# Editing a minibinder against a CbrC family protein

Sequence of the target, a CbrC family protein: MTDLSGCTAAREGLFPLFRYHLDPVATGSAVPTDEACALCGFARGWRYAGPIYGRRVDVLCLHCIASGEAARALTTVAEWPCMFTDATDVPQDVPLAVVEEVTQRTPGFDSWQTPNWLYHCGDGAVFLGLAGYEELRAHPDALGMIRDDLFRLGWSTDQADEMLRRMDRTGEPTAYLFRCLHCGVYVASWDIG

Starting binder: MTIEEGIEKVKKLLKGKKVNFRFKLNGKIFSIKVKKKDLTNEELGAVYAFIYLIIKEERKLKK

Here is the predicted structure of the unmutated complex.
């Protein structure tokens, strides 16, 4: 699992760094393209490959996400922003400015259910990527969080352990791995199709 | 725009699709439940943006 240093393409100036999604190439949310961005008209070399919760365009560059132009332009309801992730479970101690950056200026990710972006220590957590058991087993804190969720749903130890072992970053169930910027704890959500 | 007006805009866009709203405003919980597979990304966008706008309004009232 990568640390919080960010992705090589962003460090080389090919697109901006995102505080809450450091390596969109590794997560699959940014992919190469020769095509020009539908919003700014520049051919930046990379396009956003995740969901656009708003008006669809064929090619969207990462710069237009970072600047907020995508959120302003790709609205489905006048004066409402286009979103790149959910806002369904935001803790009360998280400032509005953080919610705005996470939901409107950060590349999102594909998920079976609502993305459920995680927050921690009054801030957005950093999205690290889709995860299965192989990725989760390196992070006992995140693994334990999911196990506790399964126990709260009434699962036995054996059932929870079997569900965890079935988790697959490219299948289902799928986990979504995050890390807190402040305390370094790994946290995860999970879903099934 | 009022919360009621926003609810009506979302309902109109969803054209009667089953959606239950859950959100918190002024200490009250309103229920919004959304199944991603029942909605397009455009429809989900209206729901997620509306939830963000509710949060924005809630933060104003706490100040």
């Amino acid at each position: 699992m990568t640390d919080l240093s960010g992705c090589t393409a962003a460090r080389e100036g090919l697109f901006p760094l995102f505080r809450y999604h450091l390596d969109p190439v590794a997560t699959g949310s940014a992919v190469p393209t020769d095509e020009a961005c539908a919003l700014c008209g520049f051919a930046r070399g990379w396009r956003y490959a995740g969901p656009i919760y708003g008006r669809r365009v064929d090619v969207l560059c990462l710069h237009c996400i970072a600047s907020g132009e995508a959120a302003r332009a790709l609205t489905t309801v006048a004066e409402w922003p286009c979103m790149f992730t959910d806002a369904t479970d935001v803790p009360q101690d998280v400032p509005l400015a953080v919610v705005e950056e996470v939901t409107q200026r950060t590349p999102g990710f594909d998920s079976w259910q609502t993305p459920n972006w995680l927050y921690h220590c009054g801030d957005g957590a950093v999205f690290l990527g889709l995860a299965g058991y192989e990725e989760l087993r390196a992070h006992p804190d995140a693994l334990g969080m999911i196990r506790d969720d399964l126990f709260r749903l009434g699962w036995s130890t054996d059932q929870a352990d079997e569900m965890l072992r079935r988790m697959d970053r490219t299948g289902e169930p799928t986990a979504y791995l995050f890390r807190c910027l402040h305390c370094g704890v790994y946290v995860a959500s999970w879903d099934i199709g | 725009m009022t919360i009621e007006e926003g609810i009506e805009k979302v309902k109109k866009l969803l054209k009667g699709k089953k959606v239950n709203f859950r959100f918190k405003l002024n200490g009250k919980i309103f229920s919004i439940k959304v199944k991603k597979k029942d909605l397009t990304n455009e429809e989900l966008g209206a729901v997620y943006a509306f939830i963000y706008l509710i949060i924005k309004e809630e933060r104003k009232l706490k100040k």

All structures and outcomes were computed rather than measured, with each verdict resting on a predicted interface score.

## The surface around target Met83 and Leu96

Step 1 applied F30V+Y48F+Y52L to the starting design, the initial reference. Binder Phe30 had no lasting target contact, while Tyr48 and Tyr52 flanked target Met83 and hydrogen-bonded to target Thr114 and Glu100, respectively. The score was essentially unchanged, and the edits were not kept. Both interface replacements still touched target Met83, suggesting that packing mattered more than the lost hydroxyl groups.

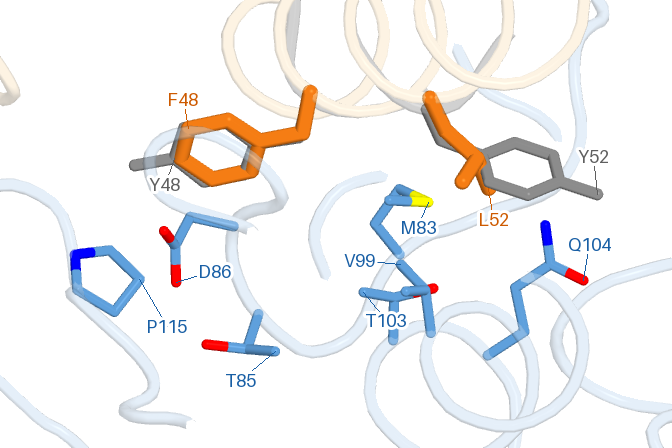
Y48F+Y52L near target Met83, Asp86 and Val99, with old side chains gray, new ones orange and target residues blue. Each close-up shows one of several predicted models, with close polar atoms joined by dashes; some don't hold up in repeat predictions, and the text doesn't count them.

Step 2 tested L44T+A46S+R59H. Binder Leu44 lay against target Tyr53, Ala46 grazed target Thr76, Val77 and Trp80, and Arg59 hydrogen-bonded to the target backbone at Pro91 and Val94. The variant scored below the reference. Binder His59 traded those bonds for contact with target Leu96. The threonine and serine kept their predecessors' neighbors, where hydroxyl groups may have suited the largely nonpolar surface poorly.

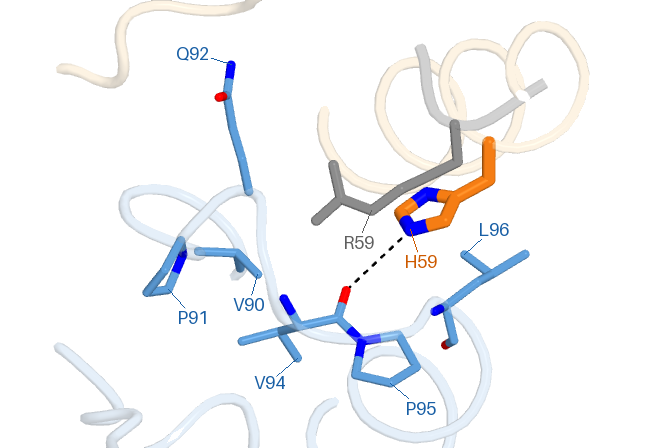
R59H beside target Pro91, Val94 and Leu96.

In step 3, L44M+L53E+K56E replaced binder residues resting on target Tyr53, Trp80 and Leu96, respectively. The predicted effect was negative. All three contacts persisted, and the methionine also reached target Thr114. A plausible cost was placing two carboxylates, which prefer water, against hydrophobic side chains.

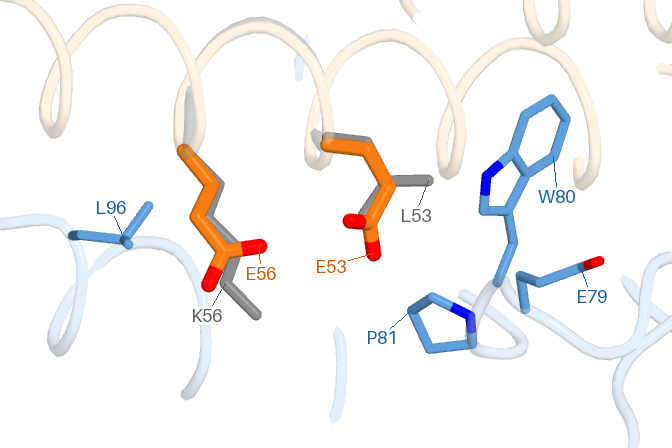
L53E+K56E near target Trp80 and Leu96.

## Around target Tyr53 and Asp86

Step 4, M1I+N41Y+E42H, changed binder residues that touched target Trp80, Tyr53 and Thr76, in that order. It was inferior by the score. The new tyrosine additionally reached target Pro51, and the histidine met target Gly54 and hydrogen-bonded to the Thr76 backbone. Binder Lys36 lost contacts, but it had also done so in the neutral step 1, leaving the decline unexplained.

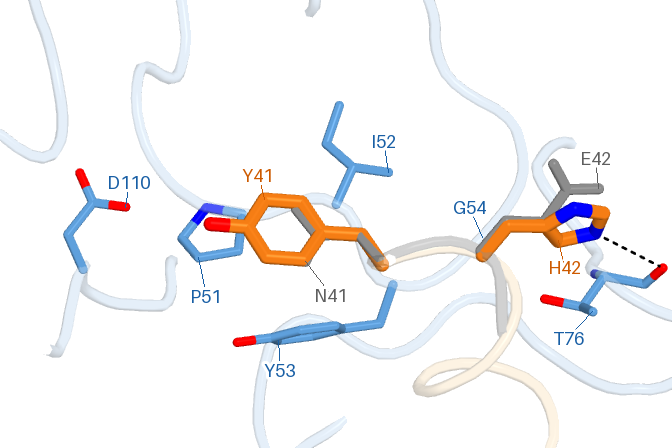
N41Y+E42H with target Pro51, Tyr53, Gly54 and Thr76.

Step 5 introduced Y48K+L53I+R59Y. Binder Tyr48 sat among target Tyr53, Met83, Asp86, Thr88, Thr114 and Pro115, while Leu53 touched target Trp80 and Arg59 bonded to the target backbone. The modelled interaction got weaker. Binder Lys48 formed a salt bridge with target Asp86 but missed Thr88 and Pro115. The isoleucine stayed on target Trp80, and the new tyrosine lay along target Val94 to Leu96. The charge pair perhaps could not replace an aromatic ring's broad packing.

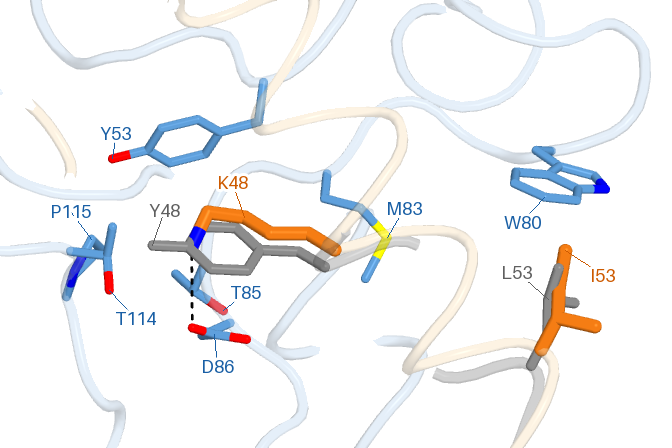
Y48K+L53I near target Tyr53, Trp80 and Asp86.

Step 6 combined F30V+I51N+Y52L. Binder Phe30 lacked a steady partner, Ile51 touched target Ala87 and Thr88, and Tyr52 met target Pro81, Met83, Leu96 and Glu100. The set was predicted to stabilize the complex and became the reference. Binder Asn51 kept the isoleucine's contacts and added a hydrogen bond to target Asp86, while Leu52 settled among target Met83, Ala87, Val99, Glu100 and Gln104. The other two edits had appeared in the neutral step 1, which points to the new bond, although Y48F in that step clouds the comparison.

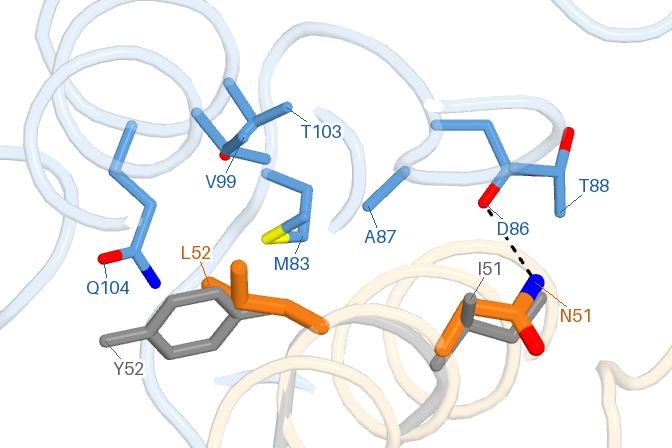
I51N+Y52L among target Met83, Asp86, Ala87 and Val99.

In step 7, N41V+Y48R+A49W altered binder Asn41 on target Tyr53, the Tyr48 ring beside target Asp86, and Ala49 against target Trp80 and Met83. The variant scored far below the reference. It could not be placed reliably on the target, so its contacts were unknown. Tryptophan may have overfilled the alanine's space, and losing the ring at position 48 may have added to the cost.

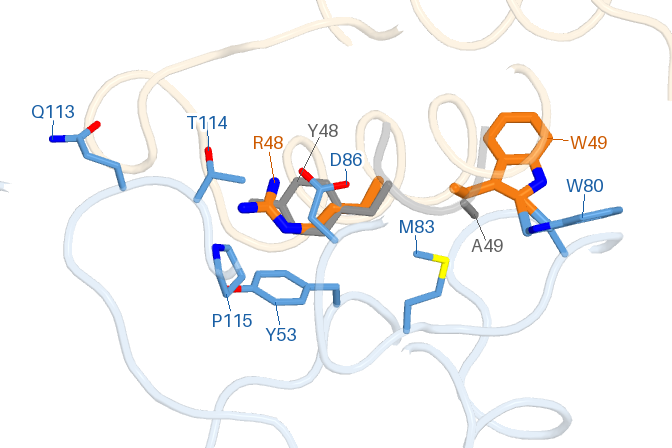
Y48R+A49W with target Trp80, Met83 and Asp86.

## The target loop from Val77 to Met83

Step 8 made L13I+V34A+A46V. Binder Leu13 touched target Val77 and Ala78, Val34 brushed target Thr114, and Ala46 only skimmed the loop carrying target Trp80. The result was superior by the score and was carried forward as the reference. Binder Val46 now packed against target Val77, Ala78 and Trp80, while the other two positions kept their contacts. Better filling of this nonpolar patch probably outweighed losses elsewhere, including a salt bridge from binder Lys33 to target Asp89, though no edit was tested alone.

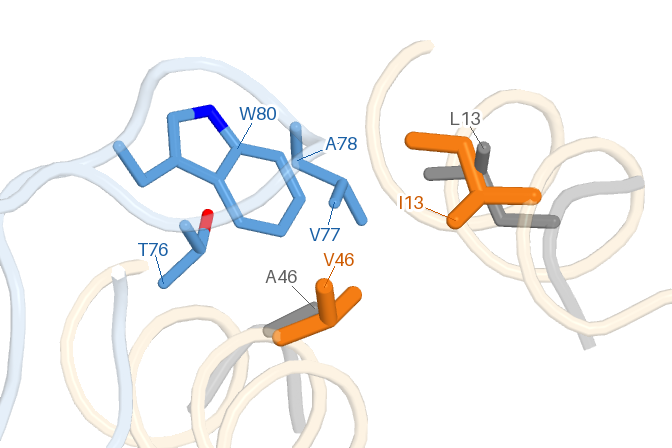
L13I+A46V beside target Val77, Ala78 and Trp80.

Step 9 tested E42M+A49I+L52A. Binder Glu42 touched target Gly54, Ala49 faced target Trp80 and Met83, and Leu52 reached from target Met83 to Val99 and Gln104. The predicted effect was strongly negative, and no dependable arrangement of the complex emerged. As in step 7, position 49 had grown, making crowding there a reasonable suspicion.

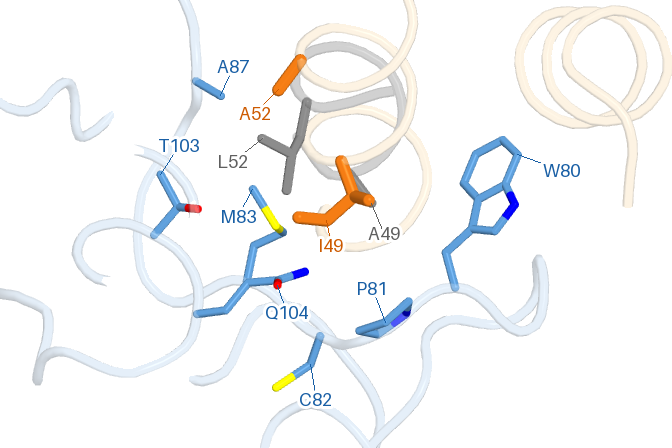
A49I+L52A laid onto the earlier design's pose, near target Trp80, Met83 and Gln104.

Step 10 brought N41D+Y48F+L53F. Binder Asn41 and Tyr48 both met target Tyr53, and Leu53 now made only glancing contact with target Trp80. The variant scored about level with the reference, which was retained. Binder Asp41 stayed on target Tyr53, Phe48 kept all the tyrosine's partners and added target Thr85, and Phe53 found no stable partner. The hydroxyl at position 48 again seemed dispensable.

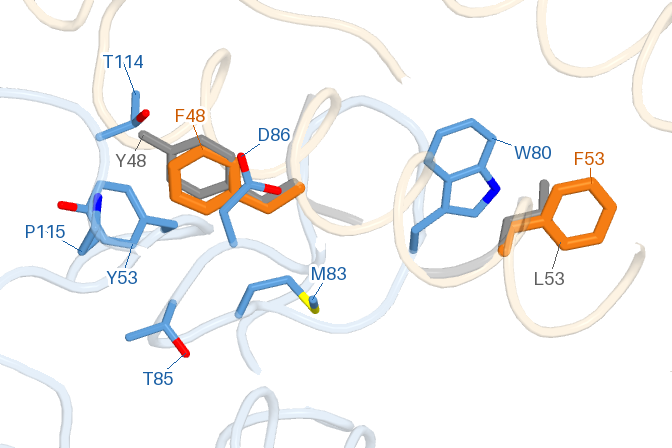
Y48F+L53F near target Tyr53, Trp80 and Thr85.

In step 11, G6W+K33A+L52A changed binder Gly6, at the fringe of target Trp80, along with Lys33, by now without a steady contact, and Leu52, between target Met83 and Val99. The predicted effect was neutral, and the reference stood. Binder Ala52 touched only target Met83, and Lys56 lost its salt bridge to target Glu100. New packing of binder Trp6 on target Trp80 may have compensated. This tolerance made L52A a less likely sole cause of the drop in step 9.

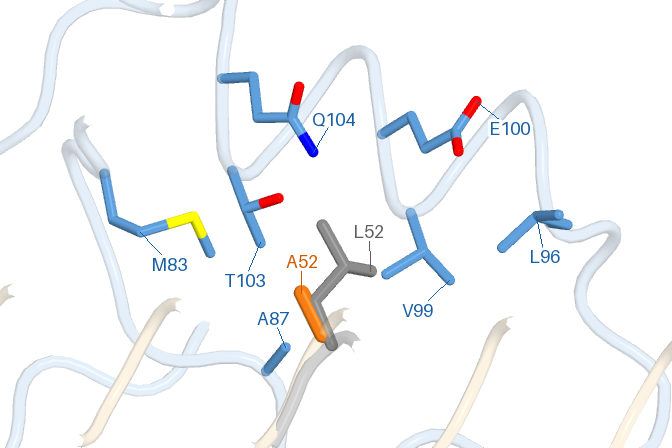
L52A with target Met83, Val99 and Glu100.

## The target stretch from Val90 to Val99

Step 12 applied E42T+L52N+I55M. Binder Glu42 lay on target Gly54, Leu52 on the surface around target Met83 and Val99, and Ile55 on target Ala87 and Val90. The modelled interaction was about as strong as before, and the edits were set aside. Binder Asn52 retained only target Met83, but Met55 extended to target Leu96 and Val99, and Thr42 hydrogen-bonded to the backbone of target Gly54. Gains and losses may have cancelled.

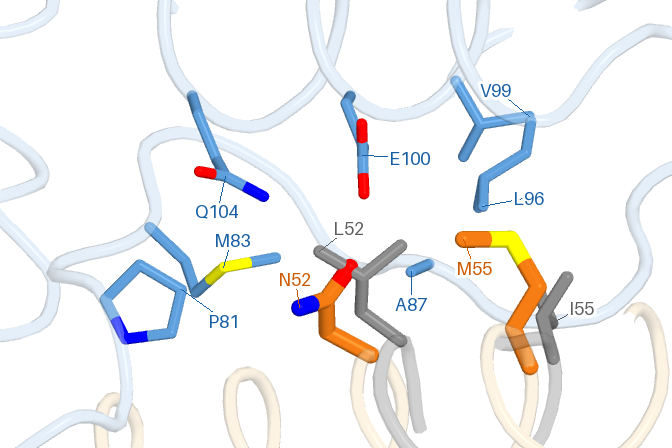
L52N+I55M near target Met83, Leu96 and Val99.

Step 13 introduced A34S+R59V+K62T. Binder Ala34 grazed target Thr114, Arg59 bonded to the backbone of target Pro91 and Val94, and Lys62 hydrogen-bonded to target Gln92. The score hardly moved, leaving the reference in place. The hydrogen bonds from positions 59 and 62 disappeared, so they apparently contributed little, perhaps because water competes for such bonds.

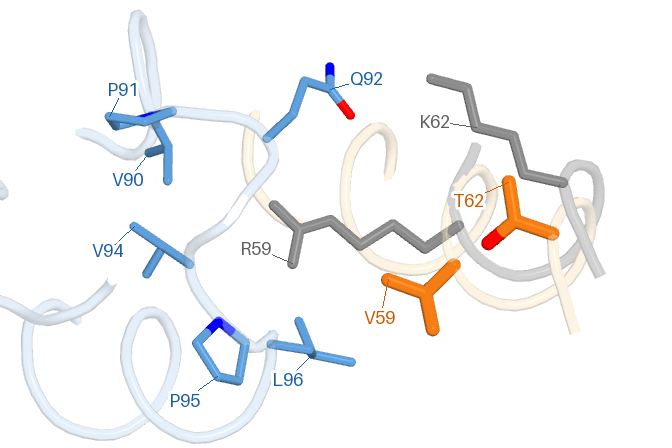
R59V+K62T beside target Pro91, Gln92 and Val94.

## Around target Ala78 and Thr114

Step 14 made K9I+L44V+F50I. Binder Lys9 hydrogen-bonded to the backbone of target Ala78 and, like binder Phe50, leaned on target Trp80, while Leu44 touched target Tyr53. The edits were predicted to destabilize the complex greatly. Binder Val44 and Ile50 kept their partners, but Ile9, Val10 and Ile13 in the binder's first helix all lost contact with the target's Trp80 loop. That helix's loosened hold may account for the decline.

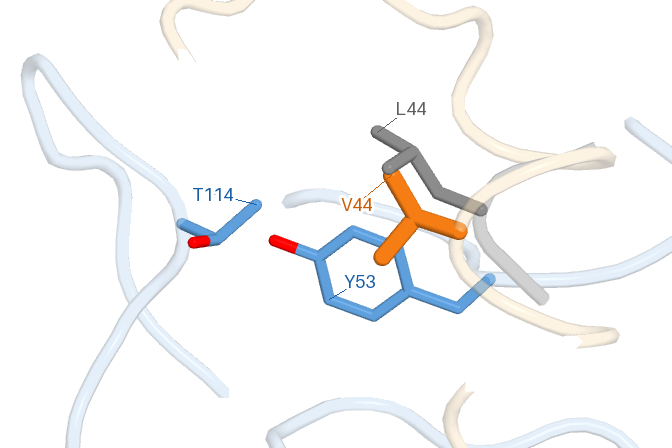
L44V with target Tyr53 and Thr114.

Step 15 tested K9E+K36E+E42V. Binder Lys9 met target Ala78 and Trp80, Lys36 hydrogen-bonded to target Tyr53 and the Ser111 backbone, and Glu42 touched target Gly54. The modelled interaction got much weaker. The replacements shifted to target Val77, Thr114 and Thr76, respectively, and binder Ile13 again left the loop. Glutamate side chains cannot donate the lysines' hydrogen bonds, and the reversed charges may also have been repelled by acidic target residues.

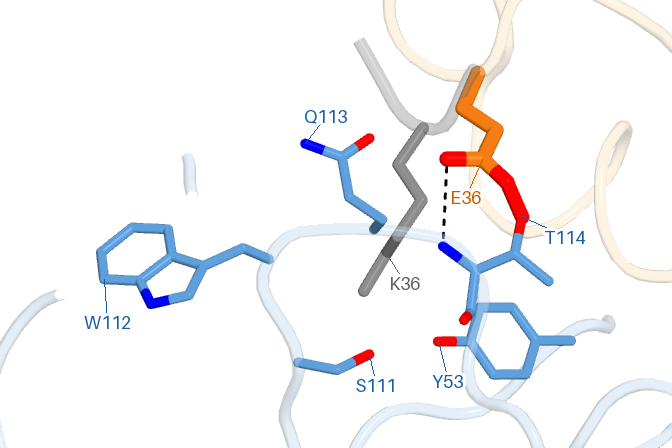
K36E near target Tyr53, Ser111 and Thr114.

## The whole interface

The best design carried F30V+I51N+Y52L and L13I+V34A+A46V, and it scored far above the start.

Its sequence: MTIEEGIEKVKKILKGKKVNFRFKLNGKIVSIKAKKKDLTNEELGVVYAFNLLIIKEERKLKK

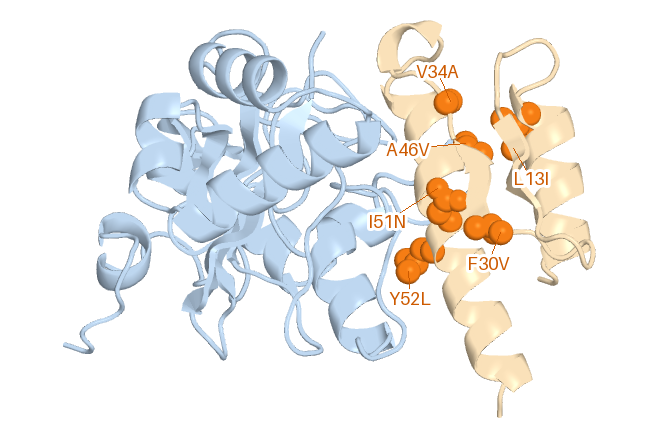
The final complex, with the target pale blue, the binder pale orange and side chains that differ from the start as orange spheres.

The predictions favored an interface carried mainly by the binder's second helix. Its preferred features were valine at 46 and a small alanine at 49 against target Trp80, an aromatic ring at 48 between target Tyr53 and Met83, leucine at 44, and asparagine at 51 bonding to target Asp86. Binder Lys9, Val10, Ile13 and Phe50 helped enclose the target's Trp80 loop, and binder Lys36 donated hydrogen bonds near target Tyr53. Leucine fitted position 52, although smaller residues were tolerated there, as was losing the hydrogen bonds from 59 and 62.

The predictions disfavored sets that enlarged position 49, put a charge at 48, replaced binder Lys9 or Leu44, or laid glutamates against target Trp80 and Leu96. Because edits always came in groups, each of these preferences remains an inference.